# Interface edits in a nanobody against an Aeromonas helix-turn-helix protein

The target is a helix-turn-helix domain-containing protein from Aeromonas.

Target sequence: MKEETTMSDEEIYFPNEVIWLQFEQGLSLLAAWRGNRGLSQAELADRLGISLGELVVMEQPDYQLTRQQLALLAEALNIQHEHLTD

Starting nanobody, numbered sequentially: EVQLVESGGGVVQPGGSLRLSCAASGFTLSRYIMYWYRQAAGIERELIATIQSNGDTGYVDSVKGRFTISRDNSENTMYLQMNSLRAEDTGLYYCARQRSRTTTTMYWGQGTLVTVSS

Here is the predicted structure of the unmutated complex.
Amino acid sequence: MKEETTMSDEEIYFPNEVIWLQFEQGLSLLAAWRGNRGLSQAELADRLGISLGELVVMEQPDYQLTRQQLALLAEALNIQHEHLTD
Amino acid sequence: EVQLVESGGGVVQPGGSLRLSCAASGFTLSRYIMYWYRQAAGIERELIATIQSNGDTGYVDSVKGRFTISRDNSENTMYLQMNSLRAEDTGLYYCARQRSRTTTTMYWGQGTLVTVSS
């Protein structure tokens, strides 16, 4: 058995606000993170270089983020990729 | 076969205490965000407490200072210690685990009934 698991063996952790925005207020995971970071949709869209309408679509509960969108969001929200994926 | 089984509910007077248990099987409880919900008659389920793998906890304002979520990893069991119970705490208490990180759908237990009455 190797003890080489120190980098990623622990589960990803969430601020309580993100959990409660998602589960009490019914926000998508992306919308909950944006709310936690204190960004309006317009502000996040600007950071991503996309239209407001495009971000609104990305924040829908059924929307599946692409790999490129995940990378841009991780940077714009200052989170890890794993905070927005399964 | 993810399973969650709540126990420890009962009838108690106002000001009393109860300790609820949530026995998990089919997964390692400490690796997931775990949730306690309650449901009073005629009302939607209400999230009341959470515990994360790192031990961080969260509570709804109405139970802060009275309820404590905890776990025993060797028993794969989560607990809810309920002190200073009030009539408004009456309801069916469920433990839950999120089915996946990106969805709000849950695995639920069957619930355990807590009745606070004089």
């Amino acid at each position: 058995m190797k003890e080489e698991t120190t980098m990623s063996d622990e589960e990803i952790y969430f601020p309580n606000e993100v959990i409660w925005l998602q589960f009490e207020q019914g926000l998508s995971l992306l919308a909950a993170w944006r709310g936690n970071r204190g960004l309006s949709q317009a502000e996040l869209a600007d950071r991503l270089g996309i239209s407001l309408g495009e971000l609104v679509v990305m924040e829908q509960p059924d929307y599946q983020l692409t790999r490129q969108q995940l990378a841009l969001l991780a940077e714009a929200l200052n989170i890890q990729h794993e905070h927005l994926t399964d | 076969e993810v399973q969650l089984v709540e126990s420890g509910g009962g009838v108690v007077q106002p000001g009393g205490s109860l300790r609820l248990s949530c026995a998990a099987s089919g997964f390692t409880l400490s690796r997931y965000i775990m949730y306690w919900y309650r449901q009073a008659a005629g009302i939607e389920r209400e999230l009341i407490a959470t515990i994360q793998s790192n031990g961080d906890t969260g509570y709804v304002d109405s139970v802060k200072g009275r309820f404590t979520i905890s776990r025993d990893n060797s028993e794969n069991t989560m607990y809810l210690q309920m002190n200073s119970l009030r009539a408004e705490d009456t309801g069916l208490y469920y433990c839950a685990r999120q089915r996946s990180r990106t969805t709000t759908t849950m695995y639920w237990g069957q619930g355990t009934l807590v009745t606070v009455s004089s």

All structures and binding outcomes described here are computed predictions, not measurements.

## I33F+Y35V+Q98S

The mutant I33F+Y35V+Q98S is predicted to bind far more weakly than its parent, the starting nanobody. In the parent, CDR1 Ile33 rests against target Ile19, while CDR1 Tyr35 and CDR3 Gln98 meet target Phe23. Enlarging one side chain and shortening the others plausibly spoils the fit to this hydrophobic helix face, but the mutant has no reliable pose.

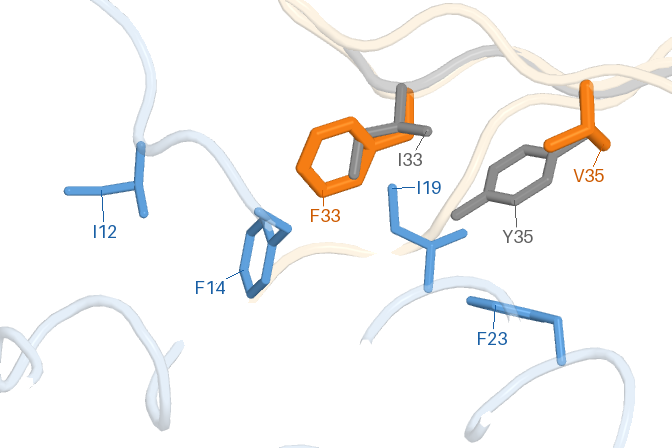
I33F and Y35V are overlaid on the parent's pose near target Ile19 and Phe23, with old side chains gray, new ones orange and target residues blue. The close-ups each come from a single predicted structure, whose polar contacts are dashed; a bond that most other predictions lack is treated as absent in the text.

## Y32K+I33V+T102M

A large predicted loss follows Y32K+I33V+T102M, and the binding orientation becomes uncertain. In the parent's CDR1, Tyr32 only grazes target Glu11 and Ile33 contacts target Ile19. CDR3 Thr102 lies against target Thr85 and Asp86, hydrogen-bonding to the latter through both backbone and side chain. Methionine lacks the necessary hydroxyl, although the CDR1 edits may also contribute.

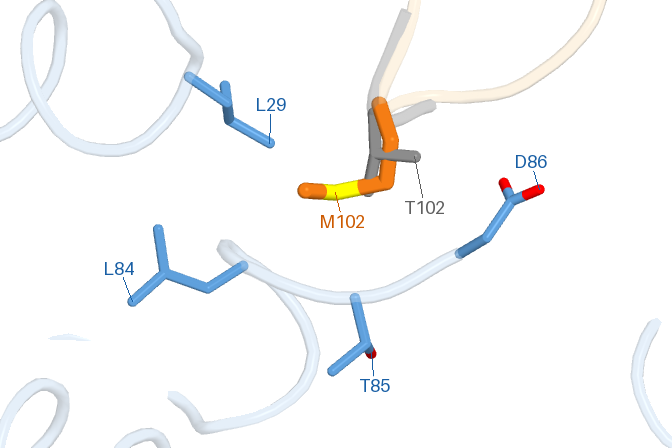
T102M is shown with target Leu29, Leu84, Thr85 and Asp86.

## R31S+G58P

R31S+G58P is expected to reduce affinity sharply. Ser31 in CDR1 gives up a marginal contact with target Glu11. In CDR2, Pro58 touches target Asn16 and Trp20 more fully than glycine does, but neighbouring Thr57 loses its backbone hydrogen bond to target Asn16. Proline's rigid ring may force a backbone shape that costs more than the added contact returns.

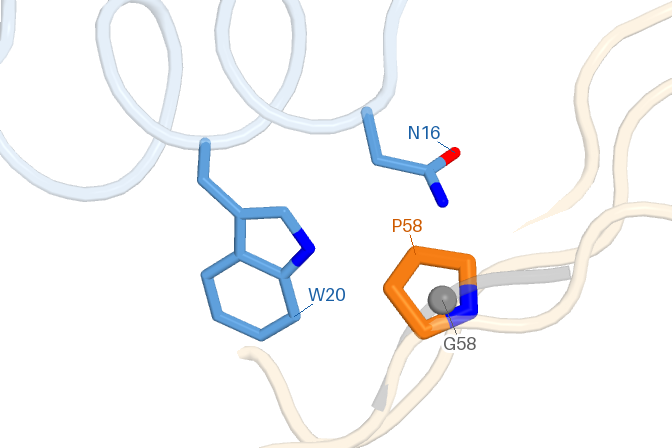
G58P is shown beside target Asn16 and Trp20.

## S100T+R101K

The CDR3 mutant S100T+R101K is predicted to bind more tightly and becomes the parent. Thr100 retains serine's hydrogen bond to target Asp86, and Lys101 retains the backbone bond to the same residue. Arginine's contact with target Phe14 and its bonds to the backbone of target Glu82 and Thr85 disappear, while binder Tyr35 gains contact with target Ile19. The nanobody may settle better against the helix, though neither edit can be credited alone.

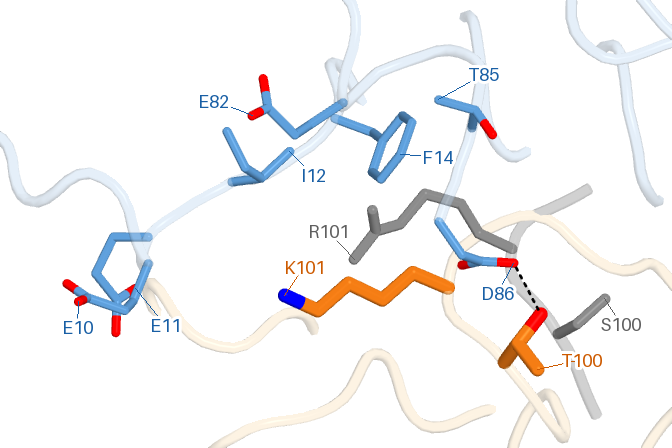
S100T and R101K appear with target residues including Phe14, Glu82, Thr85 and Asp86.

## Q52L+K101I

Q52L+K101I ranks far worse than the new parent and cannot be placed with confidence. CDR2 Gln52 normally hydrogen-bonds to the backbone of target Phe14 and lies against target Phe14 and Ile19. Leucine offers similar bulk but cannot form that bond. In CDR3, a branched isoleucine might also disturb the backbone bond from position 101 to target Asp86.

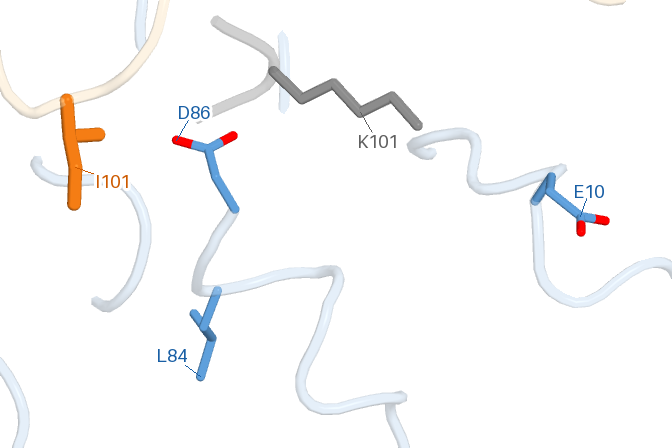
K101I is overlaid on the parent's pose near target Glu10, Leu84 and Asp86.

## Y35W

The single CDR1 edit Y35W is predicted to destabilize the complex greatly. Tryptophan still reaches target Ile19 and Phe23, as tyrosine does. However, framework Leu47 loses target Phe23, and CDR2 Thr50 loses both its packing and its hydrogen bond with target Trp20. The larger ring appears to keep its own contacts at its neighbours' expense.

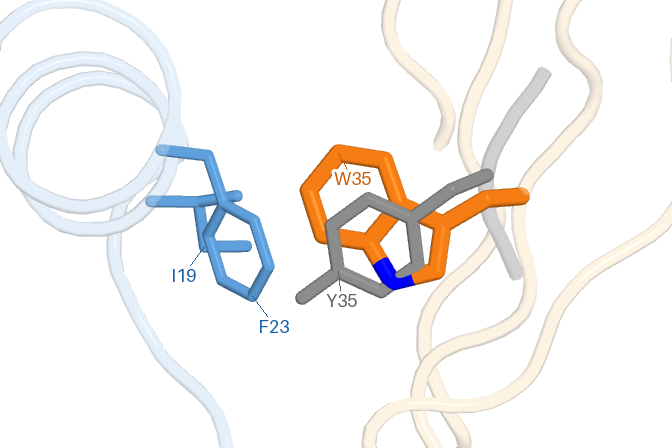
Y35W is shown against target Ile19 and Phe23.

## R31K+T103S+T104S

R31K+T103S+T104S brings a predicted gain, and all three edits are carried forward. Neither arginine nor lysine at CDR1 position 31 holds a steady target contact here. In CDR3, Thr103 skims target Phe23 and Thr104 rests on it, whereas both serines only brush target Gln22 and Phe23. These contacts do not explain the gain.

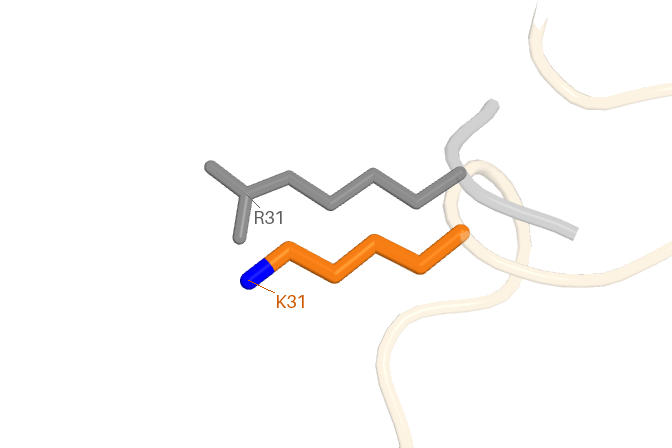
R31K is shown with no target residue close enough to be drawn.

## G58W+M106L

With G58W+M106L, predicted binding is much weaker and no dependable pose emerges. The parent's CDR2 Gly58 sits at the edge of target Asn16 and Trp20, where there may be no room for an indole ring. CDR3 Met106 leans on target Phe23, and branched leucine may follow that aromatic surface less well than flexible methionine.

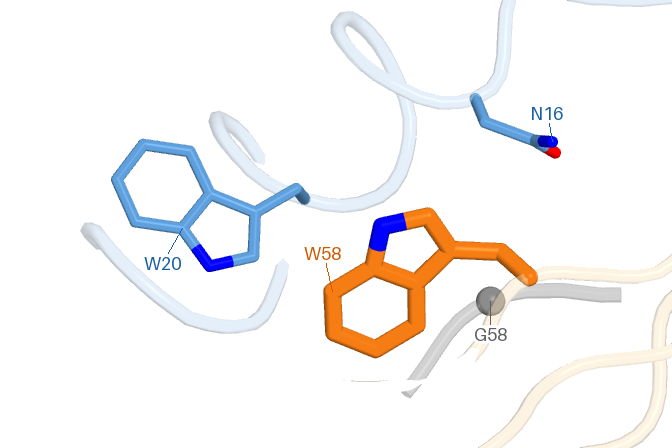
G58W is shown near target Asn16 and Trp20.

## T100N

T100N alone produces a large predicted loss. Asparagine at this CDR3 position touches target Asp86 but lacks threonine's hydrogen bond to it. Binder Ile33 and Lys101 gain contact with target Phe14, and Lys101 bonds to the backbone of target Glu82. Meanwhile, binder Leu47 and Thr102 lose target Phe23 and Leu29, respectively, and binder Thr50 loses its bond to target Trp20. A short hydroxyl side chain at position 100 thus seems to help align the wider interface.

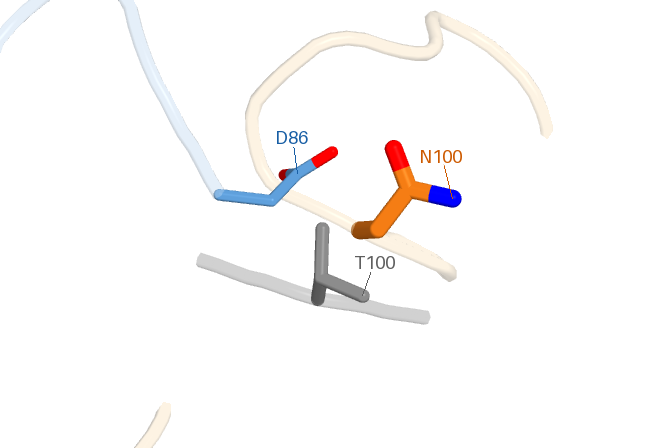
T100N is shown beside target Asp86.

## Y35V+Q52W+G58I

The mutant Y35V+Q52W+G58I ranks far worse, with its placement unresolved. Valine removes the CDR1 ring that spans target Ile19 and Phe23. In CDR2, tryptophan replaces the amide bonded to the backbone of target Phe14, and isoleucine adds bulk near target Asn16 and Trp20. Any of these could account for the result.

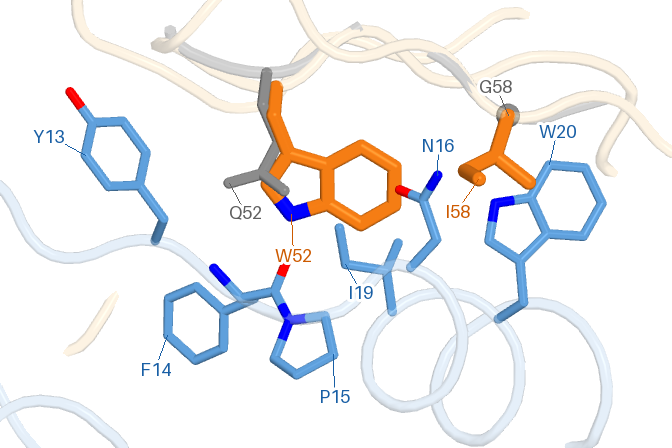
Q52W and G58I are overlaid on the parent's pose near target Phe14, Asn16, Ile19 and Trp20.

## T57N+T102A

Affinity is expected to fall steeply with T57N+T102A. CDR2 Asn57 preserves the backbone bond to target Asn16. In CDR3, however, alanine surrenders Thr102's hydrogen bonds to target Asp86 and its close fit against target Leu29, Leu84, Thr85 and Asp86. Binder Thr100 also loses its bond to that aspartate, and binder Tyr35 leaves target Ile19. New contacts with target Phe14 and Glu82 do not compensate. T102A is the likelier cause, though it is not tested alone.

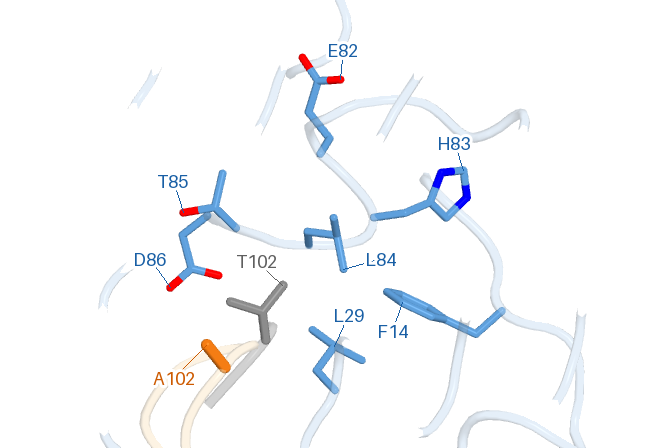
T102A is shown with target residues including Leu29, Leu84, Thr85 and Asp86.

## Y35V+Q98V+S104V

Y35V+Q98V+S104V is predicted to destabilize the complex severely, leaving no trustworthy pose. The parent's Tyr35 in CDR1 and Gln98 in CDR3 both contact target Phe23, with CDR3 Ser104 at its fringe. Valine is hydrophobic but short, so it may be unable to reach a ring that tyrosine and glutamine cover.

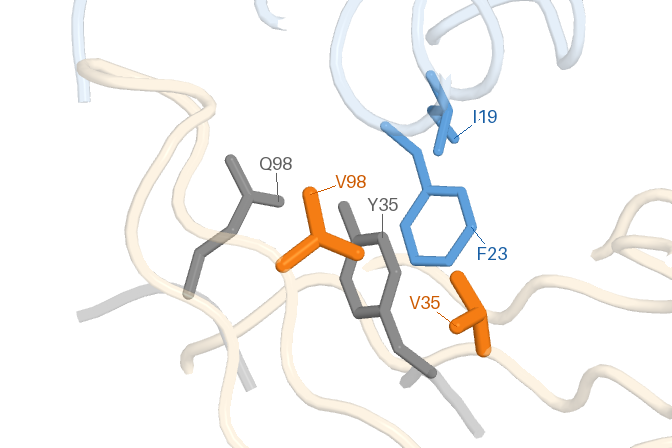
Y35V and Q98V are shown with target Ile19 and Phe23.

## I33M+K101R+T102R

I33M+K101R+T102R is predicted to bind far more weakly, in an uncertain orientation. Methionine alters the CDR1 side chain facing target Ile19, and Arg101 restores a CDR3 residue that the starting complex accommodates. Arg102 might seem a good partner for target Asp86, but it is probably too long for threonine's niche beside target Leu29 and Leu84. The individual effects remain unseparated.

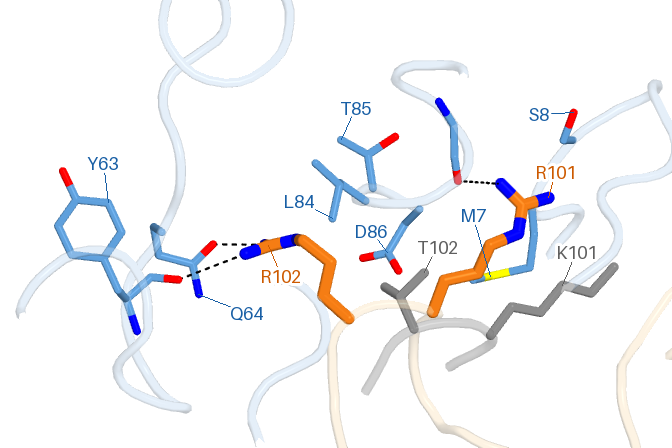
K101R and T102R appear with target residues including Glu82, Leu84, Thr85 and Asp86.

## S53G

S53G in CDR2 is expected to enhance affinity and is kept in the parent. Serine makes only glancing contact with target Glu11 and Tyr13, and glycine only with Tyr13. The additions lie elsewhere: binder Ile33 now reaches target Phe14, and binder Thr100 sits closely against target Asp86. Glycine's backbone freedom may let the nanobody seat more snugly.

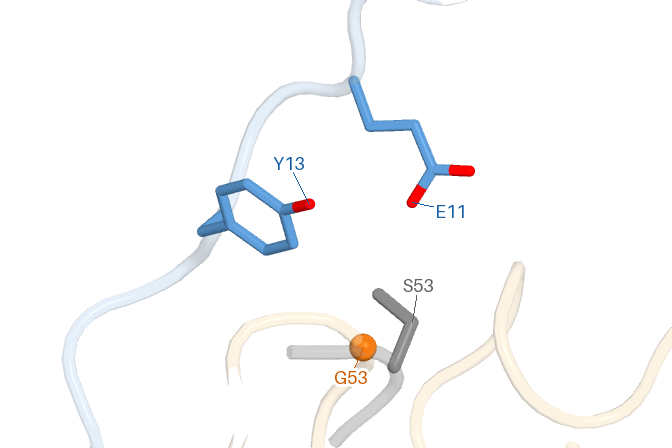
S53G is shown near target Glu11 and Tyr13.

## G58H+T100V+T102F

A large predicted loss accompanies G58H+T100V+T102F, for which no binding mode is well defined. The CDR3 edits remove both hydroxyls that bond to target Asp86, even though valine preserves threonine's shape. Histidine also places a ring in CDR2 near target Asn16 and Trp20. Lost hydrogen bonds and crowding are both plausible causes.

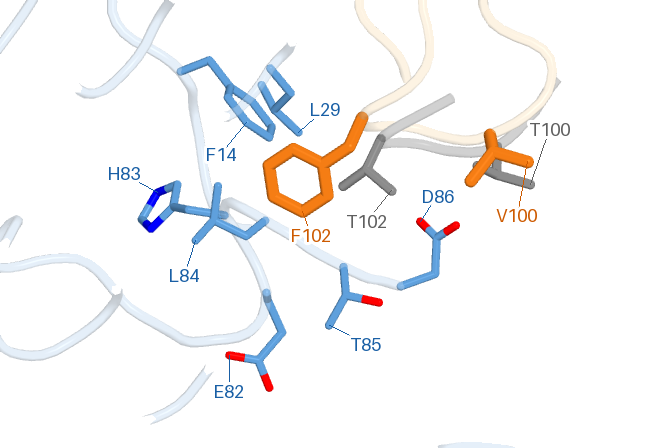
T100V and T102F are overlaid on the parent's pose near target Leu29, Leu84, Thr85 and Asp86.

## T50I

T50I ranks worse than the parent. CDR2 Thr50 both contacts and hydrogen-bonds to target Trp20, whereas isoleucine meets target Ile19 instead. Binder Thr100 also loses its close packing with target Asp86. Extra hydrophobic surface appears to be a poor substitute for the specific polar contact with the tryptophan.

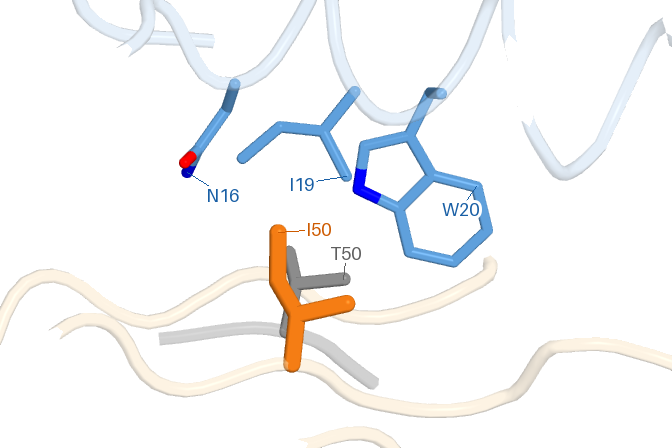
T50I is shown with target Asn16, Ile19 and Trp20.

## T50A+M106V

T50A+M106V is expected to reduce affinity greatly, and its pose is unreliable. Alanine in CDR2 cannot supply the hydroxyl that bonds to target Trp20, while valine in CDR3 has less reach than methionine toward target Phe23. Shortening both may loosen the hold on the helix's aromatic residues.

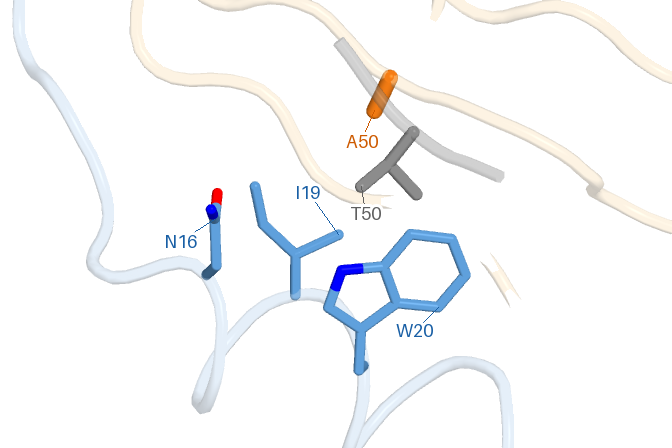
T50A is shown near target Asn16, Ile19 and Trp20.

## R31K+S53G+S100T+R101K+T103S+T104S in combination

The best design overall is the S53G mutant, which also carries S100T+R101K and R31K+T103S+T104S. It is predicted to bind far more tightly than the starting nanobody, with a confidently modelled interface.

Final sequence: EVQLVESGGGVVQPGGSLRLSCAASGFTLSKYIMYWYRQAAGIERELIATIQGNGDTGYVDSVKGRFTISRDNSENTMYLQMNSLRAEDTGLYYCARQRTKTSSTMYWGQGTLVTVSS

In this complex, binder Lys31 forms a salt bridge with target Glu11. That contact is not seen when R31K is introduced, so its contribution is uncertain.

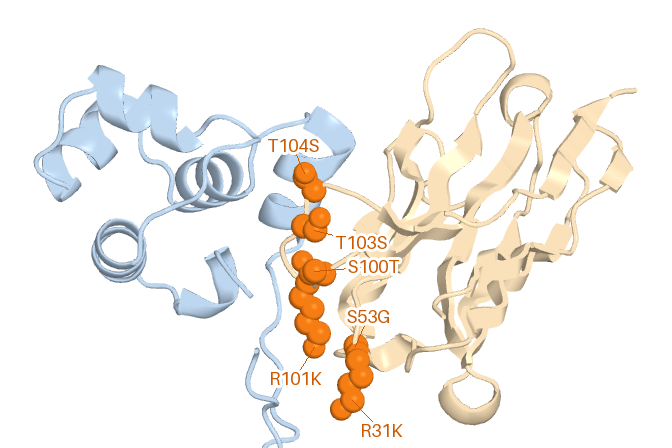
The whole final complex is shown with the target pale blue, the binder pale orange and side chains that differ from the start as orange spheres.

## What the predictions favor

On the target helix bearing Ile19, Trp20 and Phe23, the predictions favor a closely fitted surface of binder Ile33, Tyr35, Gln98 and Met106, supported by framework Leu47 and Val60. Tyrosine suits position 35 better than the larger tryptophan, and position 50 prefers threonine, whose hydroxyl bonds to target Trp20.

At the target's terminal Asp86, they favor small hydroxyl side chains at binder positions 100 and 102, with backbone bonds from positions 101 and 102. In CDR2, the preferred design keeps the Gln52 amide on the backbone of target Phe14, Asn54 against target Tyr13 and the Thr57 backbone bonded to target Asn16, with glycine at position 53.

The predictions disfavor removing the hydroxyls at binder positions 50, 100 and 102, and shortening several side chains that surround target Phe23 at positions 35 and 98. Every mutant replacing binder Ile33 or Gly58 also ranks far worse, although always alongside other edits. The predicted gains come from conservative edits that leave the central hydrogen bonds and aromatic contacts in place.